# Exploring side-chain swaps in an antibody against a desulfoferrodoxin domain protein

The target is a desulfoferrodoxin ferrous iron-binding domain-containing protein from Roseobacteraceae.

Target sequence: MRHICLTFAAVLIAGPLLAHEPEILGVRVEKSGTGLQVAVTLMHPDTGWDHYVDGWEVLDAEGNRLGYRLLHHPHVEEQPFTRSLNDLALPDGAQEIFVRAHCSVDGWNSEIFRVALEP

Starting antibody Fv, numbered sequentially along each chain: VH: EVQLQESGPSLVKPSQTLSLTCSVTGVTRKNYIVNWIRKFPGNKFEYMGYILYSGVTVYNPSLKSRISFTRDTSKNQFYLKLNSVTTEDTATYYCAILLEDIWGAGTTVTVSS VL: DVVMTQSPVSLPVSLGDQASISCRSSQSLYHDDDGNLLHWFLQKPGQSPKLLIYKASNRASGVPDRFSGSGSGTDFTFKISRVEAEDLGVYFCFQNAYNPFTFGGGTKLEIK

Modelled complex:
């Protein structure tokens, strides 16, 4: 079972705040073994260890963290880039998840990327 | 050059909160990750979780209901609190920047009446 | 939790012998984007752990070339080509691919 929800909202929300916030270009959700694989594609002008996307998280509708993906190094040249979480456990009957990224300087994104889960 | 030092009580009574401090010296960068790890009697390690300098925390789910990490970047100090301790929490506690191979000396905490 | 199974639990050797330690994970530690997130530490009595090998096969700074690591996915091997007295202690594999990060049970390298 495979579900893909892509939202290209970067141009629509390209106000002054986007200079420093990671942009989530898309989220892919697939069944993987005993849980879900969530793959997140990001764009951010990483400059090195002093300014980069250092992780992202998946939340349920109540804002509880379902998973956290540590990004082990800056991605100065590799842009956009995709990283994944495997084996993510979801509450029964969940119909959506949310993703937000964290920048080492600016903190968590001000906006959260919603992913509708398909039955 | 970079050094980590754990500090805190060596003896804690059951049901109390264990509080430890990791002091970081010799660092000028703001991009390191402080890992908390404990070693039980019998040479068994348990990874407790980590805190980024930026403040993001990740906990071992087995400890999530009892553990919290905080930090004070003005002092380069990172804190661990573990609530409701039992004798099973008796261990040597380490803070570390793992893959840079920087470890504190460890602090042994005994939980006993 | 990812279970890390080390074997043997104890490895008696004579100085100058080769030593080989196995670590098996319950899930693949290979991430196409990050490589094999499997690492090897040594802890000597009374000391903090020391990193020897990171990402399965890379020697950490200052680690002699008699130490090596290999493997991918779920099966990993750590080797010492010629054991010296300073190599005695307990060796641990460690994964940081899945939360919670987990250690193997350890392998004690000791003199016969």
């Amino acid at each position: 079972m495979r579900h893909i929800c892509l939202t290209f909202a970067a141009v629509l929300i390209a106000g002054p705040l986007l200079a420093h916030e990671p942009e989530i270009l898309g989220v892919r959700v697939e069944k993987s073994g005993t849980g879900l694989q969530v793959a997140v594609t990001l764009m951010h002008p990483d400059t090195g260890w002093d300014h980069y996307v250092d992780g992202w998280e998946v939340l349920d509708a109540e804002g509880n963290r379902l998973g956290y993906r540590l990004l082990h190094h800056p991605h100065v040249e590799e842009q956009p880039f995709t990283r994944s979480l495997n084996d993510l456990a979801l509450p029964d009957g969940a119909q959506e998840i949310f993703v937000r990224a964290h920048c080492s300087v600016d903190g968590w994104n001000s906006e959260i990327f919603r992913v509708a889960l398909e039955p | 050059e970079v050094q980590l030092q754990e500090s805190g009580p060596s003896l804690v009574k059951p049901s109390q909160t264990l509080s430890l401090t990791c002091s970081v010296t010799g660092v000028t960068r703001k991009n390191y990750i402080v890992n908390w790890i404990r070693k039980f009697p019998g040479n068994k390690f348990e990874y407790m979780g980590y805190i980024l300098y930026s403040g993001v925390t990740v906990y071992n789910p087995s400890l999530k209901s009892r553990i919290s990490f905080t930090r004070d970047t003005s002092k380069n100090q990172f804190y661990l609190k573990l609530n409701s301790v039992t004798t099973e929490d008796t261990a040597t506690y380490y803070c570390a920047i793992l893959l840079e191979d920087i470890w504190g000396a460890g602090t042994t905490v005994t939980v006993s009446s | 939790d990812v279970v890390m199974t080390q074997s043997p639990v104890s490895l008696p050797v004579s100085l100058g012998d080769q030593a080989s330690i196995s670590c098996r994970s319950s899930q693949s530690l290979y991430h196409d984007d990050d490589g094999n997130l499997l690492h090897w530490f040594l802890q000597k009595p009374g000391q903090s752990p020391k990193l020897l090998i990171y990402k399965a096969s890379n020697r950490a700074s200052g680690v002699p070339d008699r130490f090596s690591g290999s493997g991918s996915g779920t099966d990993f091997t750590f080797k010492i080509s010629r054991v010296e007295a300073e190599d005695l202690g307990v060796y641990f594999c460690f994964q940081n691919a899945y939360n919670p990060f987990t250690f193997g049970g350890g392998t004690k390298l000791e003199i016969k």

All structures and outcomes here come from comparing computed predictions, not from measurements.

## Heavy-chain N to F at position 31

Q: Heavy-chain N31 rests against target W49. What does a swap to F do?

A: Predicted binding is about the same, so N31 stays. The ring reaches target Y52 as well as W49, but this extra aromatic contact brings no evident benefit.

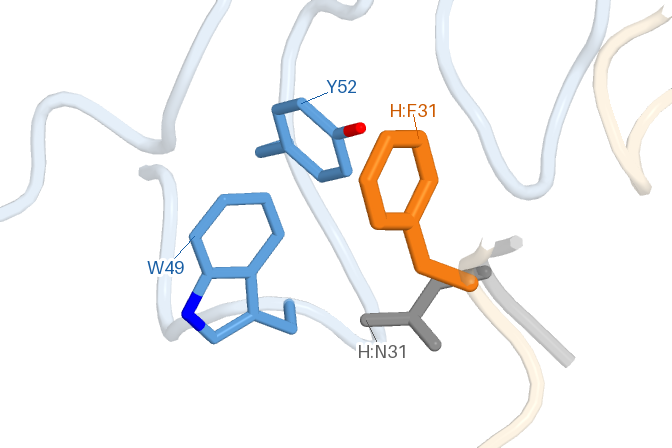
Heavy-chain N to F at position 31, with the old side chain gray, the new one orange and target W49 and Y52 blue. Only one of the repeated predictions is pictured each time, with dashes for its possible hydrogen bonds; the text goes by what most predictions agree on, which may be fewer bonds.

## Heavy-chain V to A at position 56 and T to K at 57

Q: Heavy-chain V56 nestles against target Y68, H102 and W108, while the T57 backbone hydrogen-bonds to target R65. How do A and K fare?

A: The mutant badly underperforms in silico and is dropped. It cannot be placed reliably on the target, so its contacts are unknown. Alanine may underfill the aromatic patch, or lysine may repel R65.

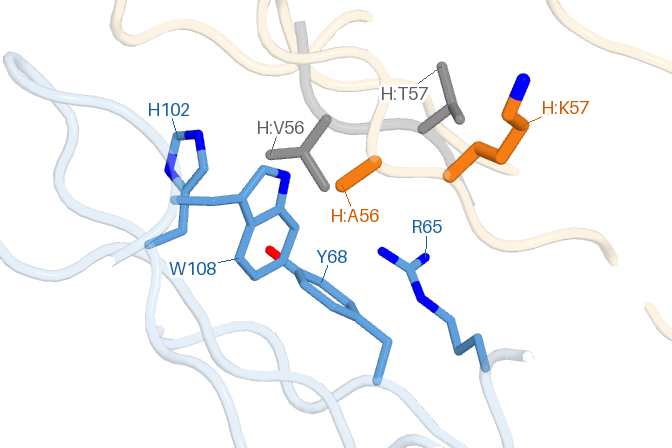
Heavy-chain V to A at position 56 and T to K at 57, with target R65, Y68, H102 and W108.

## Light-chain N to D at position 99

Q: Light-chain N99, in CDR-L3, has no consistent target contact. Does a swap to D matter?

A: Predicted binding is much stronger, and this becomes the working design. D99 only grazes target Y68, while heavy-chain R29 replaces N31 against target W49. These contacts do not readily explain so large a gain.

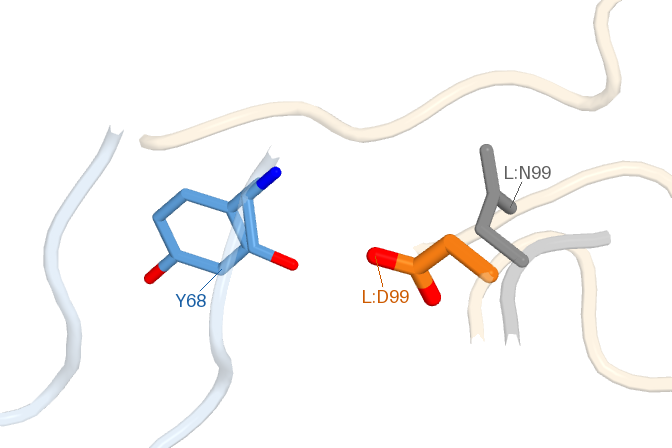
Light-chain N to D at position 99, with target Y68.

## Light-chain H to D at position 31 and Y to H at 98

Q: Light-chain H31 lies against target R69 and hydrogen-bonds to the S84 backbone. Light-chain Y98 touches and hydrogen-bonds to target N86. What follows from D and H, respectively?

A: The modelled interaction gets stronger, and both swaps are kept. D31 forms a salt bridge with R69, while H98 has no lasting contact. Light-chain D33 gains a hydrogen bond to target H75, and light-chain D34 loses its bridges to target R69 and R83. The new charge pairing plausibly helps, though this mutant cannot separate the swaps.

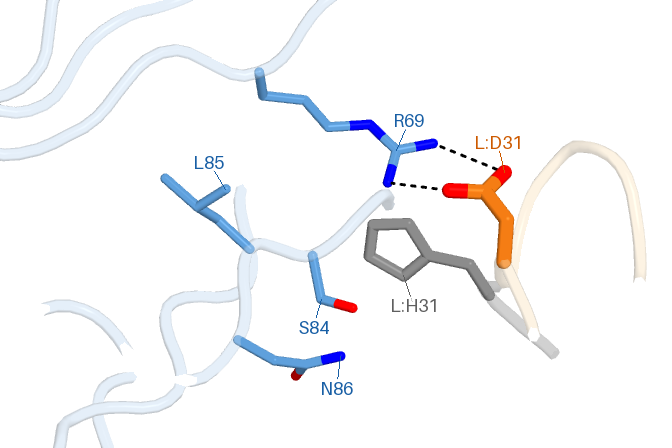
Light-chain H to D at position 31, with target R69, S84, L85 and N86.

## Heavy-chain K to P at position 30 and light-chain Y to V at 30

Q: Heavy-chain K30 skims target W49 and D50, and light-chain Y30 has no regular target partner. What happens with P and V?

A: Expected affinity is essentially unchanged, and neither swap is adopted. P30 settles against D50, apparently adding little.

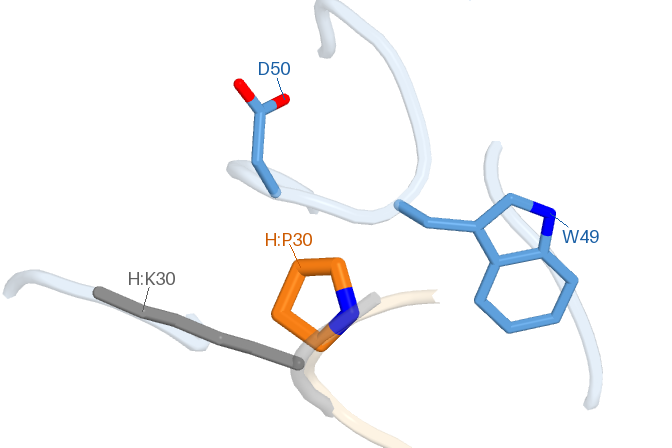
Heavy-chain K to P at position 30, with target W49 and D50.

## Light-chain Y to V at position 30

Q: What if light-chain Y30, which lacks a stable target contact, becomes V on its own?

A: The modelled interaction holds level, so Y30 remains. Valine finds no partner either. The previous mutant therefore probably does not hide opposing effects.

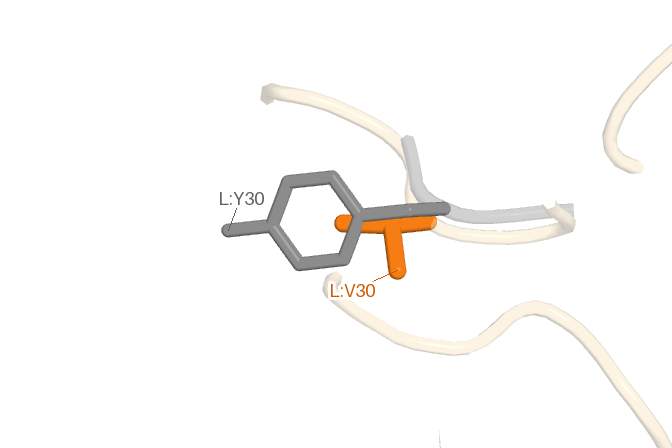
Light-chain Y to V at position 30, with no target residue near enough to draw.

## Light-chain D to S at position 32 and N to P at 96

Q: Light-chain D32 forms a salt bridge with target R69, leans on R83 and hydrogen-bonds to S84. Light-chain N96 brushes target H72. How do S and P compare?

A: The pair is expected to reduce affinity sharply and is discarded. S32 holds none of the aspartate's contacts, while P96 still brushes H72. Losing the acid is a likely cause, although proline could also distort CDR-L3.

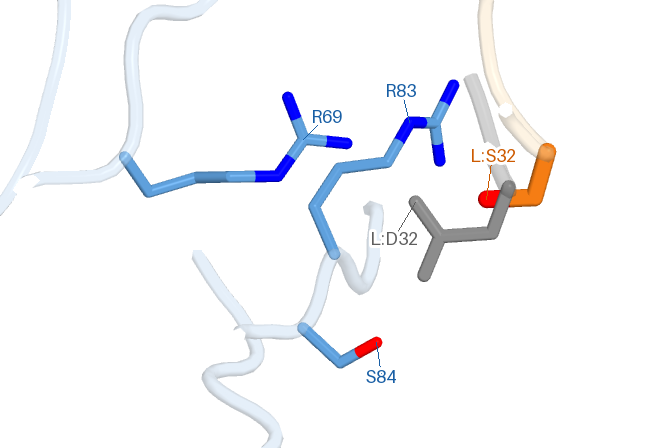
Light-chain D to S at position 32, with target R69, R83 and S84.

## Light-chain D to G at position 31

Q: Light-chain D31 pairs with target R69. What is the effect of G here?

A: Predicted binding is weaker, so D31 stays. Glycine makes only glancing contact with target R69 and R83. Light-chain D34 regains salt bridges to both, which apparently fails to compensate. Glycine may also loosen the loop.

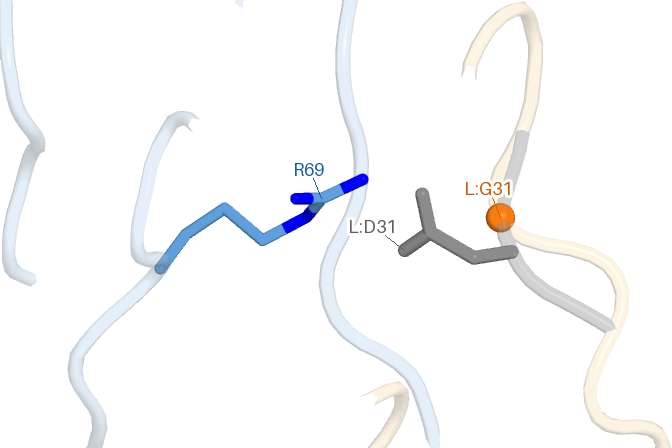
Light-chain D to G at position 31, with target R69.

## Heavy-chain K to P at position 30 and Y to K at 53

Q: Heavy-chain K30 lightly touches target W49 and D50, while heavy-chain Y53 has no persistent contact. What do P and K bring?

A: This mutant outperforms the working design in silico and replaces it. P30 sits against W49 and D50, and K53 has no firm target contact. Since proline seems neutral in the earlier pairing, K53 or the combination may be responsible, perhaps through longer-range attraction to the target's acidic residues.

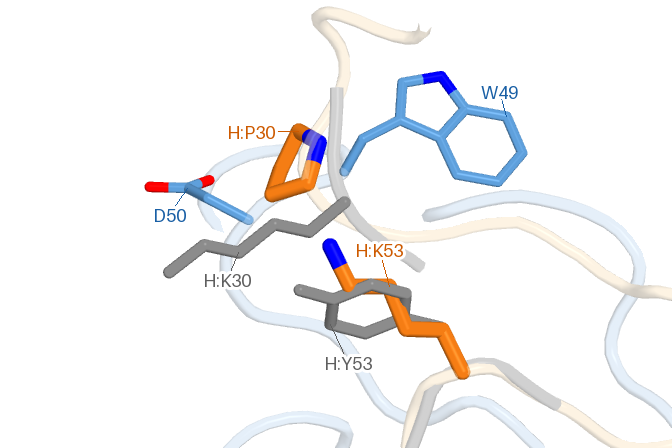
Heavy-chain K to P at position 30 and Y to K at 53, with target W49 and D50.

## Light-chain D to Y at position 33

Q: Light-chain D33 hydrogen-bonds to target H75 and forms a salt bridge with R83. How does Y fare?

A: The modelled interaction gets much weaker, so D33 is retained. Tyrosine lies across target T82, R83 and S84, while light-chain D32 loses its hold on target R69, R83 and the S84 backbone. The bulky, uncharged ring seems to disrupt its neighbour's pairing as well as forfeiting its own.

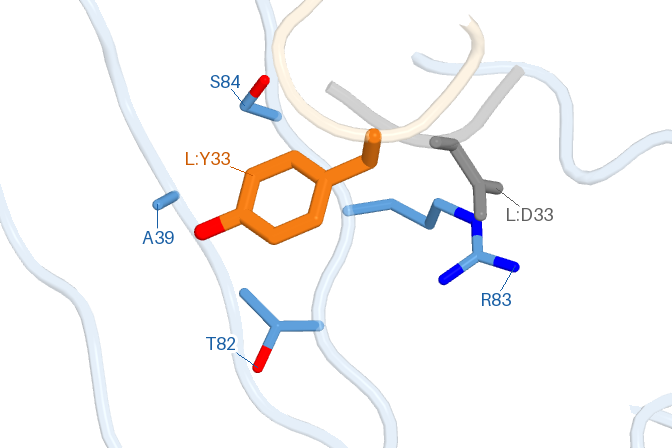
Light-chain D to Y at position 33, with the old binder overlaid on the new pose near target T82, R83 and S84.

## Heavy-chain I to L at position 33 and S to P at 54

Q: Heavy-chain I33 contacts target L70. Heavy-chain S54 hydrogen-bonds to target D54 and touches S104. What comes of L and P?

A: Predicted binding is far weaker, and both swaps are set aside. L33 still meets L70, but P54 disengages, and heavy-chain Y50 and L52 lose target Y68 and L70, respectively. Proline lacks a hydroxyl and may reshape CDR-H2, though leucine could share the blame.

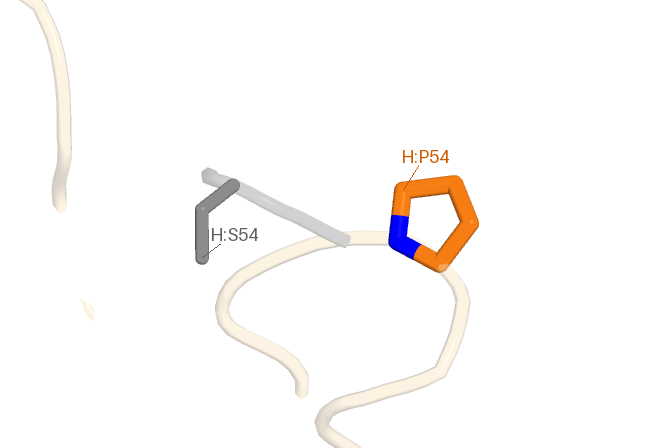
Heavy-chain S to P at position 54, with the old binder overlaid on the new pose and no target residue near enough to draw.

## Light-chain D to Q at position 31 and D to N at 32

Q: Both light-chain aspartates pair with target R69, and D32 also engages target R83 and S84. What happens with the amides Q and N?

A: The mutant underperforms in silico, so the aspartates stay. Q31 hydrogen-bonds to R69, N32 scarcely reaches R83, and light-chain D34 again bridges to both arginines. Neutral polar groups appear to be an incomplete substitute for charge.

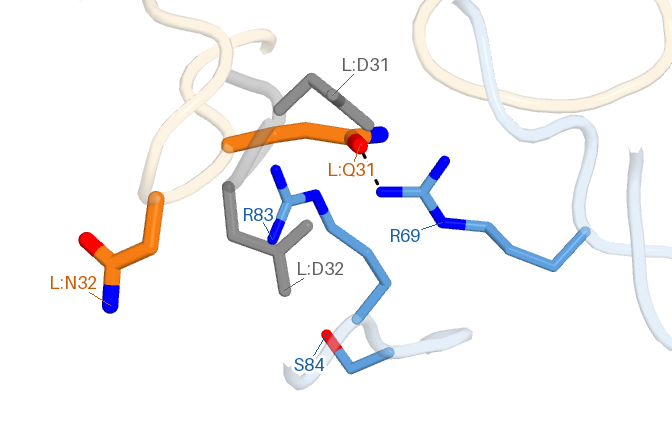
Light-chain D to Q at position 31 and D to N at 32, with target R69, R83 and S84.

## Heavy-chain V to L at position 56 and light-chain N to T at 96

Q: Heavy-chain V56 meets target Y68, H102 and W108, and light-chain N96 grazes target H72. What do L and T do?

A: Together they are expected to reduce affinity greatly, and neither is kept. The prediction yields no trustworthy binding arrangement. Leucine may crowd the aromatic patch, but its effect cannot be separated from threonine's.

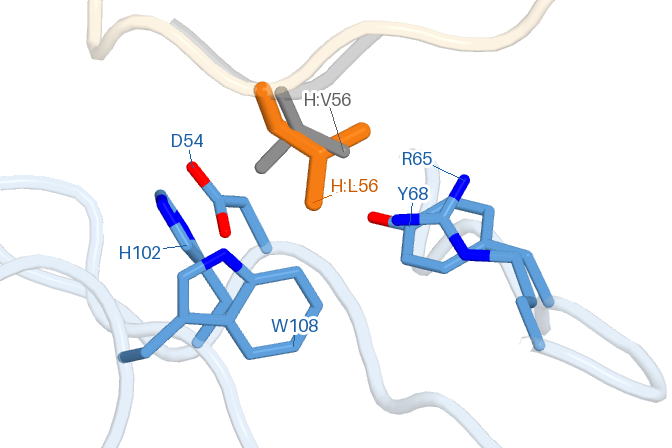
Heavy-chain V to L at position 56, with target Y68, H102 and W108.

## Heavy-chain V to N at position 56

Q: What if heavy-chain V56, against target Y68, H102 and W108, becomes N with no other swap?

A: Predicted binding is much weaker, and valine stays. Asparagine touches the same residues and adds a hydrogen bond to Y68. That bond probably cannot repay the cost of stripping water from an amide.

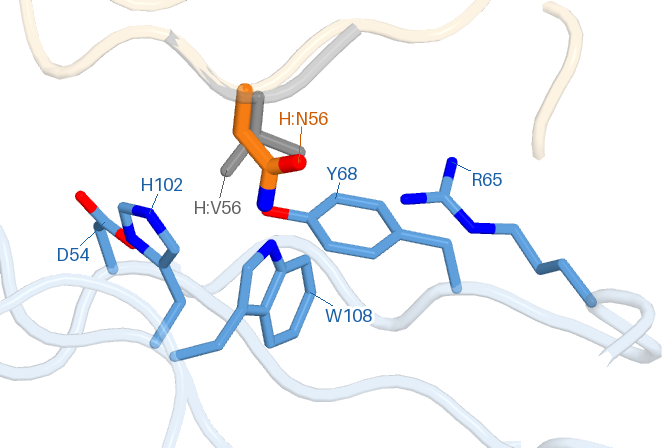
Heavy-chain V to N at position 56, with target Y68, H102 and W108.

## What this target wants from a binder

The best design combines heavy-chain P30 and K53 with light-chain D31, H98 and D99. Its predicted binding is far stronger than the starting antibody's.

Final sequence: VH: EVQLQESGPSLVKPSQTLSLTCSVTGVTRPNYIVNWIRKFPGNKFEYMGYILKSGVTVYNPSLKSRISFTRDTSKNQFYLKLNSVTTEDTATYYCAILLEDIWGAGTTVTVSS VL: DVVMTQSPVSLPVSLGDQASISCRSSQSLYDDDDGNLLHWFLQKPGQSPKLLIYKASNRASGVPDRFSGSGSGTDFTFKISRVEAEDLGVYFCFQNAHDPFTFGGGTKLEIK

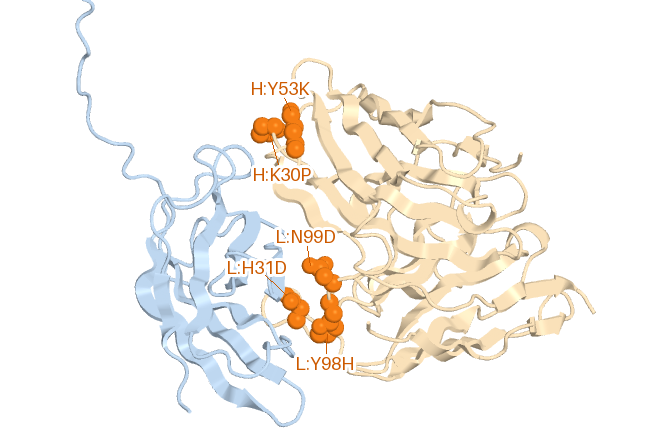
The whole final complex, with the target pale blue, the binder pale orange and the changed side chains as orange spheres.

The predictions favor aspartates at light-chain positions 31 to 33, facing target R69, R83, S84 and H75. They also favor light-chain D99, for reasons the contacts leave unclear.

On the heavy chain, they favor compact, nonpolar V56 against target Y68, H102 and W108, and probably the S54 hydroxyl beside target D54. Heavy-chain I33, Y50, L52 and V58 provide hydrophobic contact around target Y68 and L70. Heavy-chain P30 and K53 and light-chain H98 are supported only as members of paired swaps.

The predictions argue against neutralizing light-chain positions 31 to 33 or making heavy-chain position 56 polar. More tentatively, they discourage resizing that valine or placing proline at heavy-chain position 54.